How does a nanobody hold on to helices whose surface mixes charged side chains with tyrosines, leucines and small alanines? It has to cover the greasy patches without leaving the polar groups between them short of partners. That was the problem posed by this target, an HTH marR-type domain-containing protein from Phascolarctobacterium.

The target sequence: MTHKLPIDAIKTLLIACHEAKRVVELQPPLPEGLTPGNLKVLDYIEYLERTAQPPKVSDIADLLQVTRPGITRLVGELQAINVIEKFSDEQDKRIVRLRMTDAGRKIHAYYIEQYHGWLATQLTDISEADINTTAATIAKLYQTMSTHKPALQGHAPTIRKRKEKNND

The starting nanobody: EVQLVESGGGLVQPGGSLRLSCAASGFTISGYRMAWFRQAPGKEREFVAESLSGGSPNYGASVVGRFTMSRDDSKNTVYLQMNSLRAEDTAVYYCAARPAFLINGPFAYWGQGTLVTVSS

Predicted complex (target, then binder):
């Protein structure tokens, strides 16, 4: 039996996705040189240091599904503010790996650990199940929209920009 | 309903090999970071391997060079090839999944585990 969601439910879902972008913009202001994008890379470096081993740039690019030039730029930004450093792998000196500096650990502690810890104390009405369902729903939505082309009927309507009035 | 079902565990001698499988249902693994974890009796759960579709797997330091993770998105299945097994590899091995955008977030789905025993 094929399940079909009401159009209003689709509208709700898409509006919620748009509002989620605004929620991200409520995070604390970042200092010059730090952006949400490169902070995410720093957080991933911390994760791999803790769970596996310090990553190569290619490991980050592969896991984030972004281009090598894009990750190289973000890594360069973090190097420029001295939050990460490169070093040679002990067993294969041709391999260059990334690790956090002491300054990087302080940045991670303040903007990730402390902020997430504070937020966790504030979200008493949100369960882990709610969070897992939300993440899974977004993943399903993204997979569907990124792999299927809309089957829309007819030609797209023509849109004409209004002529601007003369301003004083 | 989402399920992850591991199989292929068993008893093996030191130096031997095993191949674990994890069959997923209720979602398509191509949009997910798939991972293997293990937990020995009395120990904390340990990261073993993680893979995103189209990328090279990352491995925990204790298994690098001996274990190889692979995935077959067309069969909705991931694998863990374990070579040069040691007594310390004895554990329950778990398959886990999280959406691809959760780089270092919690895993949403977990399997029941499959027991691997390395003993002479």
């Amino acid at each position: 039996m094929t399940h079909k969601l009401p159009i209003d439910a689709i509208k709700t879902l898409l509006i919620a996705c748009h509002e989620a972008k605004r929620v991200v913009e409520l995070q604390p202001p970042l200092p010059e040189g730090l952006t949400p994008g490169n902070l995410k890379v720093l957080d991933y470096i911390e994760y791999l240091e803790r769970t596996a081993q310090p990553p190569k740039v290619s490991d980050i690019a592969d896991l984030l599904q972004v281009t090598r030039p894009g990750i190289t730029r973000l890594v360069g930004e973090l190097q420029a503010i001295n939050v990460i450093e490169k070093f040679s792998d002990e067993q294969d000196k041709r391999i260059v790996r990334l690790r956090m500096t002491d300054a990087g650990r302080k940045i991670h502690a303040y903007y990730i650990e402390q902020y997430h810890g504070w937020l966790a104390t504030q979200l008493t009405d949100i369960s882990e199940a709610d969070i897992n369902t939300t993440a899974a729903t977004i993943a399903k939505l993204y997979q569907t929209m990124s792999t299927h082309k809309p089957a829309l009927q007819g030609h797209a309507p023509t849109i004409r920009k209004r002529k601007e009035k003369n301003n004083d | 309903e989402v399920q992850l079902v591991e199989s292929g565990g068993g008893l093996v001698q030191p130096g031997g090999s095993l191949r674990l499988s994890c069959a997923a249902s209720g979602f398509t693994i191509s949009g997910y970071r798939m991972a293997w974890f293990r937990q020995a009796p009395g120990k904390e759960r340990e990261f073993v391997a993680e893979s995103l579709s189209g990328g090279s797997p990352n491995y925990g330091a204790s298994v690098v060079g001996r274990f190889t993770m692979s995935r077959d998105d067309s069969k909705n299945t991931v694998y863990l090839q374990m070579n040069s097994l040691r007594a310390e590899d004895t554990a329950v091995y778990y398959c886990a999944a999280r959406p691809a955008f959760l780089i270092n977030g919690p895993f949403a789905y977990w399997g029941q585990g499959t027991l691997v025993t390395v003993s002479s």

Nothing was measured in a lab; every structure and every effect came from a computational prediction. Residues are numbered sequentially along each chain, without an antibody numbering scheme.

## Position 56 in CDR2

The first design, S56R, was expected to leave affinity about the same. The binder's Ser56 had only grazed the target's Asp62. Arginine brought a positive charge near the target's Lys56, also positive, and formed no salt bridge. The starting design remained the current lead.

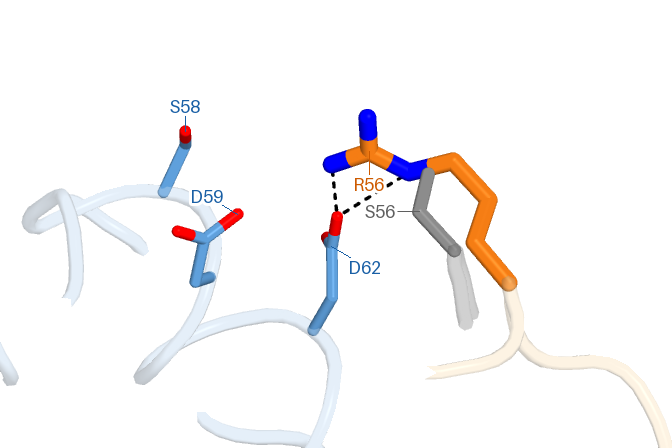
S56R beside the target's Ser58, Asp59 and Asp62, with the old side chain in gray, the new one in orange and target residues in blue. The close-ups each come from a single predicted structure, whose polar contacts are dashed; only those that persist from model to model count as bonds in the text.

## Position 52 in CDR2

L52I was expected neither to help nor to hurt. Leucine had rested against the target's Gln65, and isoleucine reached Leu63 as well. Elsewhere, the binder's Ala108 met the target's Asn132, while its Arg33 lost nonpolar contact with Leu63. Gains and losses may have balanced, and the edit was not kept.

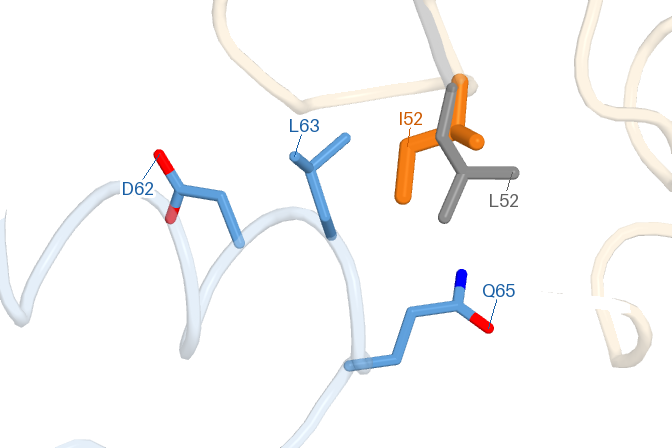
L52I with the target's Asp62, Leu63 and Gln65.

## Position 28 in CDR1

With T28N, predicted affinity hardly moved. Threonine had leaned on the target's Gln143, whereas asparagine only brushed it, suggesting that this contact contributed little.

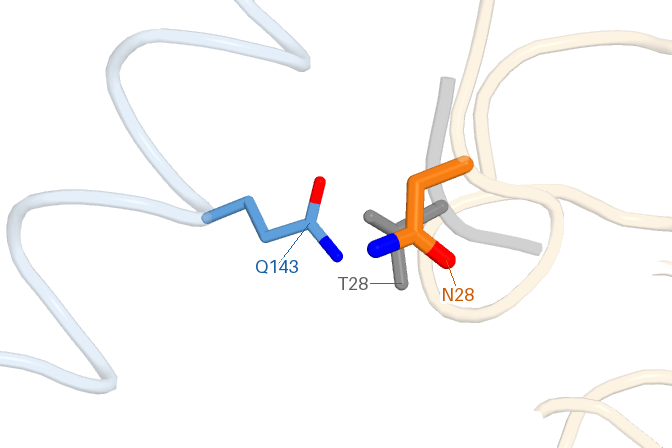
T28N near the target's Gln143.

## Position 101 in CDR3

F101Q was expected to give a weaker binder. Phenylalanine had covered the target's Ala135, Ile138 and Ala139, a nonpolar helical patch where small alanines leave room for a ring. With glutamine, the model could not place the nanobody reliably. A polar amide was probably a poor cover for that surface.

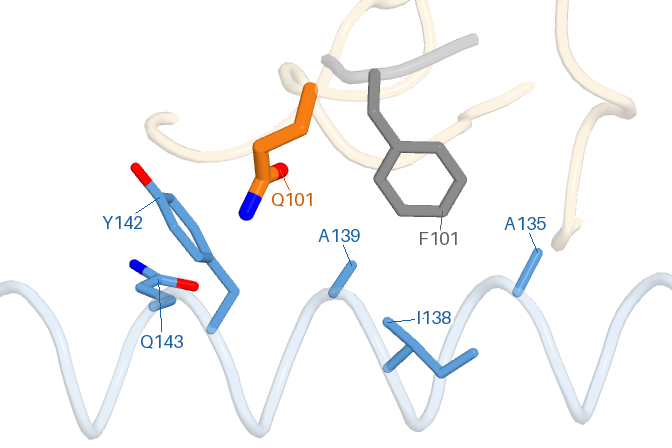
F101Q with the target's Ala135, Ile138, Ala139, Tyr142 and Gln143.

## Position 30 in CDR1

S30E was expected to make no real difference. Serine's hydrogen bond to the target's Gln143 gave way to a glancing contact from glutamate, so that bond appeared dispensable.

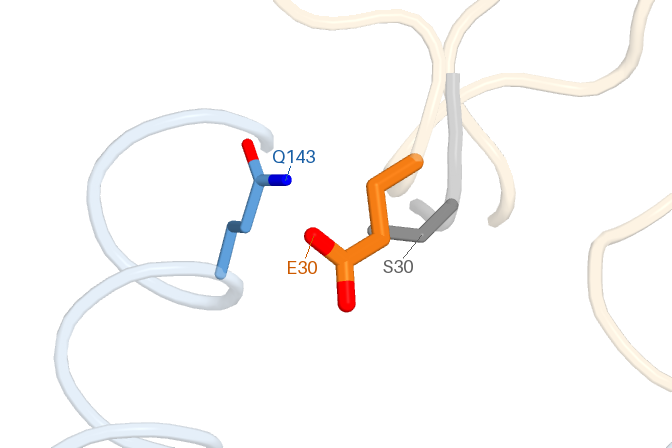
S30E beside the target's Gln143.

## Position 33 in CDR1

The R33I design was expected to be a weaker binder than the current lead. Arginine had lain against the target's Leu63 and donated a hydrogen bond to its backbone, which isoleucine's side chain cannot do. The variant had no dependable binding position. Since L52I had shed Arg33's nonpolar contact without a net penalty, the hydrogen bond seemed the more important loss.

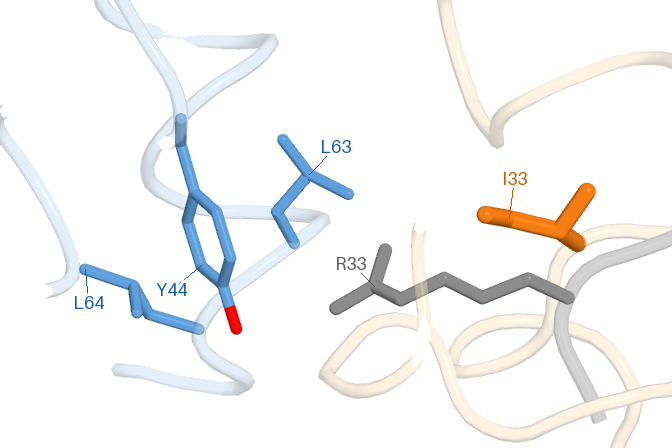
R33I with the target's Tyr44, Leu63 and Leu64.

## Position 31 in CDR1

G31N was expected to hurt binding. Glycine had made only faint contact with the target's Gln143, and the asparagine variant's placement was uncertain, so contacts did not explain the result. Perhaps the loop needed glycine's small size or backbone freedom.

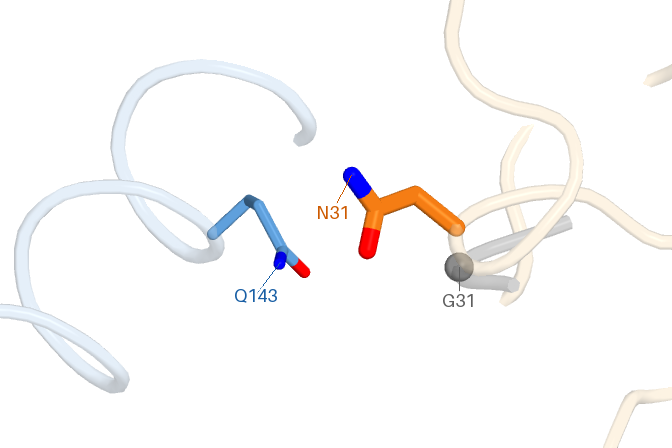
G31N near the target's Gln143.

## Position 52 again

For L52N, the expected affinity matched that of the current lead. Asparagine gave up leucine's contact with the target's Gln65 and merely skimmed Asp62 and Leu63. In this background, the position apparently tolerated polar and nonpolar side chains alike.

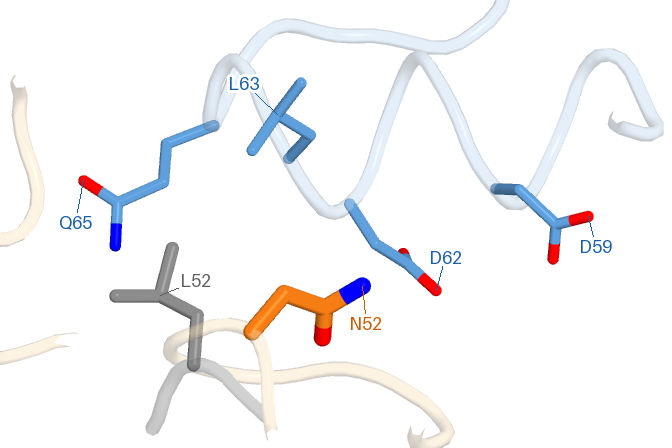
L52N with the target's Asp59, Asp62, Leu63 and Gln65.

## Position 109 in CDR3

Y109F was expected to be neutral. With or without its hydroxyl, the ring scarcely reached the target's Ala136. New contacts appeared from the binder's Asn58 to the target's Leu48, and from its Ala108 to Asn132, but brought no predicted benefit.

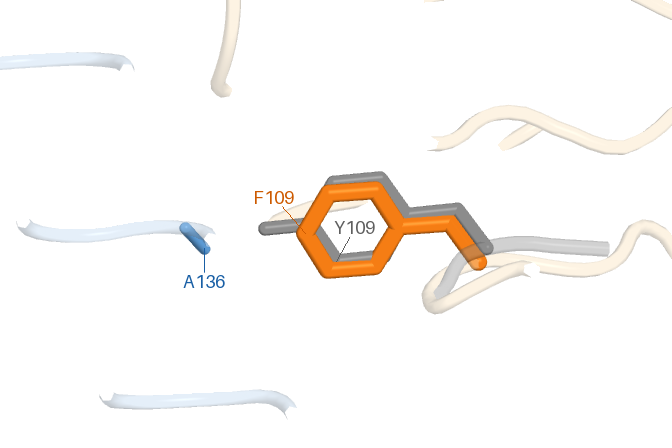
Y109F near the target's Ala136.

## Position 104 in CDR3

The edit N104A was expected to reduce affinity. Asparagine had hydrogen-bonded to the target's Asp43 while sitting against Tyr47. Alanine offers no side-chain hydrogen bond and less surface, and the model found no convincing complex. Either loss could have been responsible.

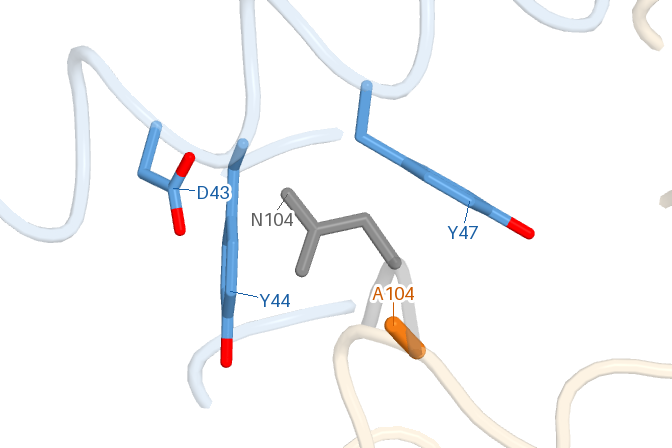
N104A with the target's Asp43, Tyr44 and Tyr47.

## Position 50 in CDR2

A weaker binder was expected from E50Y. Glutamate had just touched the target's Tyr47, and the tyrosine variant could not be positioned with confidence. So light a contact explained little, though a bulky ring may have crowded the interface.

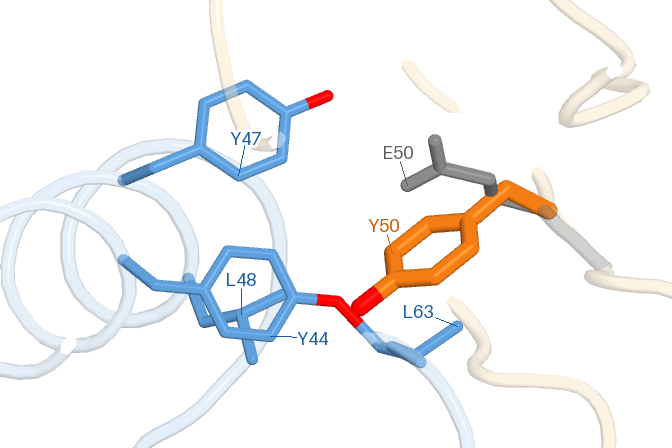
E50Y, laid onto the earlier design's pose, with the target's Tyr44, Tyr47, Leu48 and Leu63.

## Position 31 again

G31D was expected to lower affinity. Glycine's marginal contact with the target's Gln143 again offered no explanation, and no trustworthy arrangement emerged. Neutral asparagine and charged aspartate had now fared alike, pointing to size or backbone shape more than charge. The starting design was still the current lead.

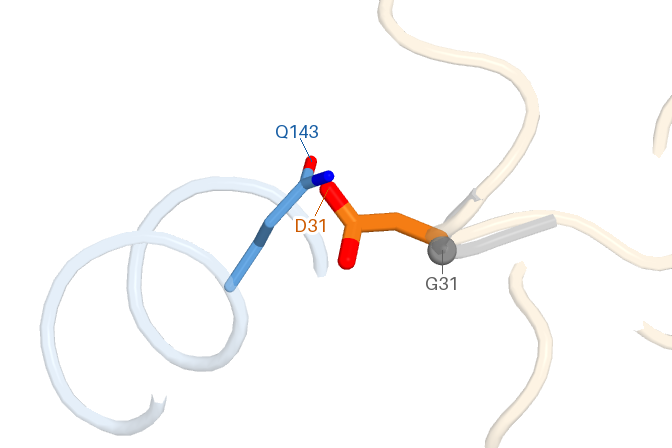
G31D, laid onto the earlier design's pose, near the target's Gln143.

## Position 103 in CDR3

I103W was expected to enhance affinity. Isoleucine had nestled against the target's Lys40, Tyr44 and Leu64. Tryptophan kept those contacts and added a hydrogen bond to Asp43. The binder's Asn104 also settled against Asp43, while its Arg33 lost nonpolar contact with Leu63.

Tryptophan plausibly suited this mixed patch because it combines a broad nonpolar face with a ring NH that can donate to a carboxylate. This design became the current lead.

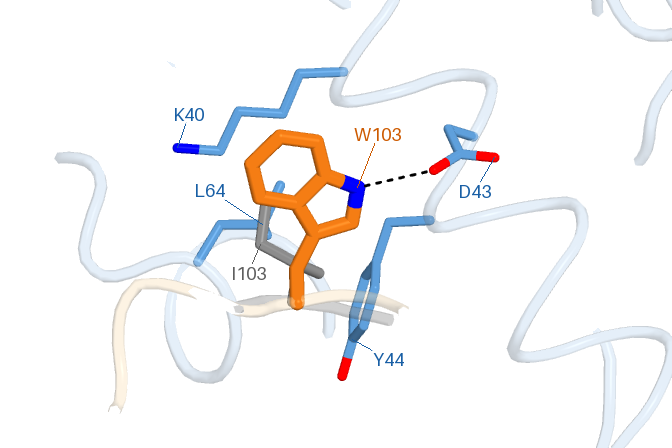
I103W with the target's Lys40, Asp43, Tyr44 and Leu64.

## Position 56 again

Added to the Trp103 design, S56R was expected to help. Serine had lightly touched the target's Asp62 and Leu63. This time arginine formed a salt bridge with Asp62, although it also lay near the target's positive Lys56 and Arg68.

The attraction presumably outweighed the repulsion. The earlier, neutral S56R design had lacked that bridge, so Trp103 may have shifted the fit enough to allow it. The current lead now carried both edits.

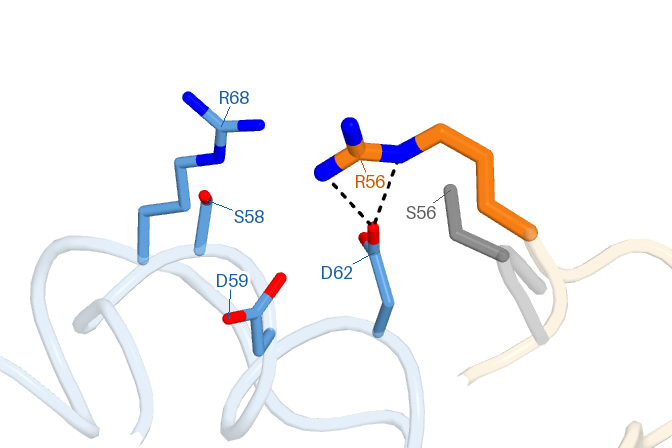
S56R with the target's Ser58, Asp59, Asp62 and Arg68.

## Another look at position 52

With L52I on top of Trp103 and Arg56, the design was expected to be a stronger binder. As before, isoleucine extended leucine's contact with the target's Gln65 to include Leu63, a natural partner for a branched hydrocarbon.

Those local contacts alone did not explain why the outcome differed from the first attempt. One possibility was that Arg33 had already given up its nonpolar contact with Leu63, so the gain no longer came with a loss. The edit was kept.

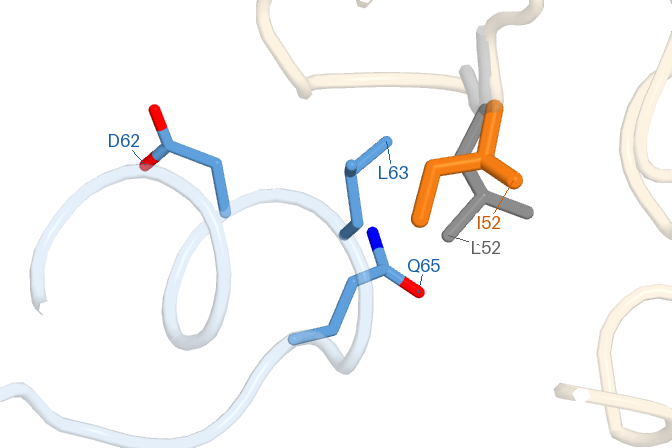
L52I with the target's Asp62, Leu63 and Gln65.

## The design as a whole

The best design combined I103W, S56R and L52I. It was expected to be a far stronger binder than the start, although its modelled interface was only moderately confident.

Its sequence: EVQLVESGGGLVQPGGSLRLSCAASGFTISGYRMAWFRQAPGKEREFVAESISGGRPNYGASVVGRFTMSRDDSKNTVYLQMNSLRAEDTAVYYCAARPAFLWNGPFAYWGQGTLVTVSS

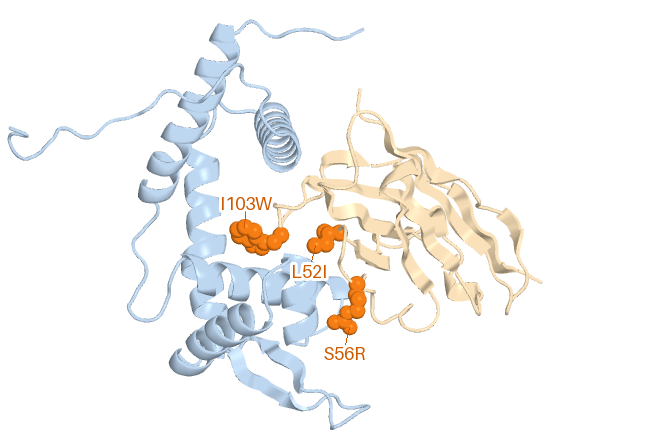
The final complex, with the target in pale blue, the binder in pale orange and the side chains that differ from the start as orange spheres.

So what does this target want? In CDR3, the predictions favored Phe101 over the target's nonpolar Ala135, Ile138 and Ala139, alongside the binder's Pro99. They favored a large ring with a hydrogen-bond donor at 103 and an amide at 104, both engaging the target's Asp43.

Around the target's Asp62, Leu63 and Gln65, they favored the binder's Arg33 for its bond to the target backbone. Once Trp103 was present, they also favored Arg56 for its salt bridge, and then the branched, nonpolar Ile52. An edit that looks neutral can therefore deserve another try after the interface changes.

The binder's positions 28, 30 and 109 tolerated the edits tried. The predictions argued against replacing Gly31 with asparagine or aspartate, putting a bulky ring at 50, making 101 polar, or removing the hydrogen-bonding side chains at 33 and 104.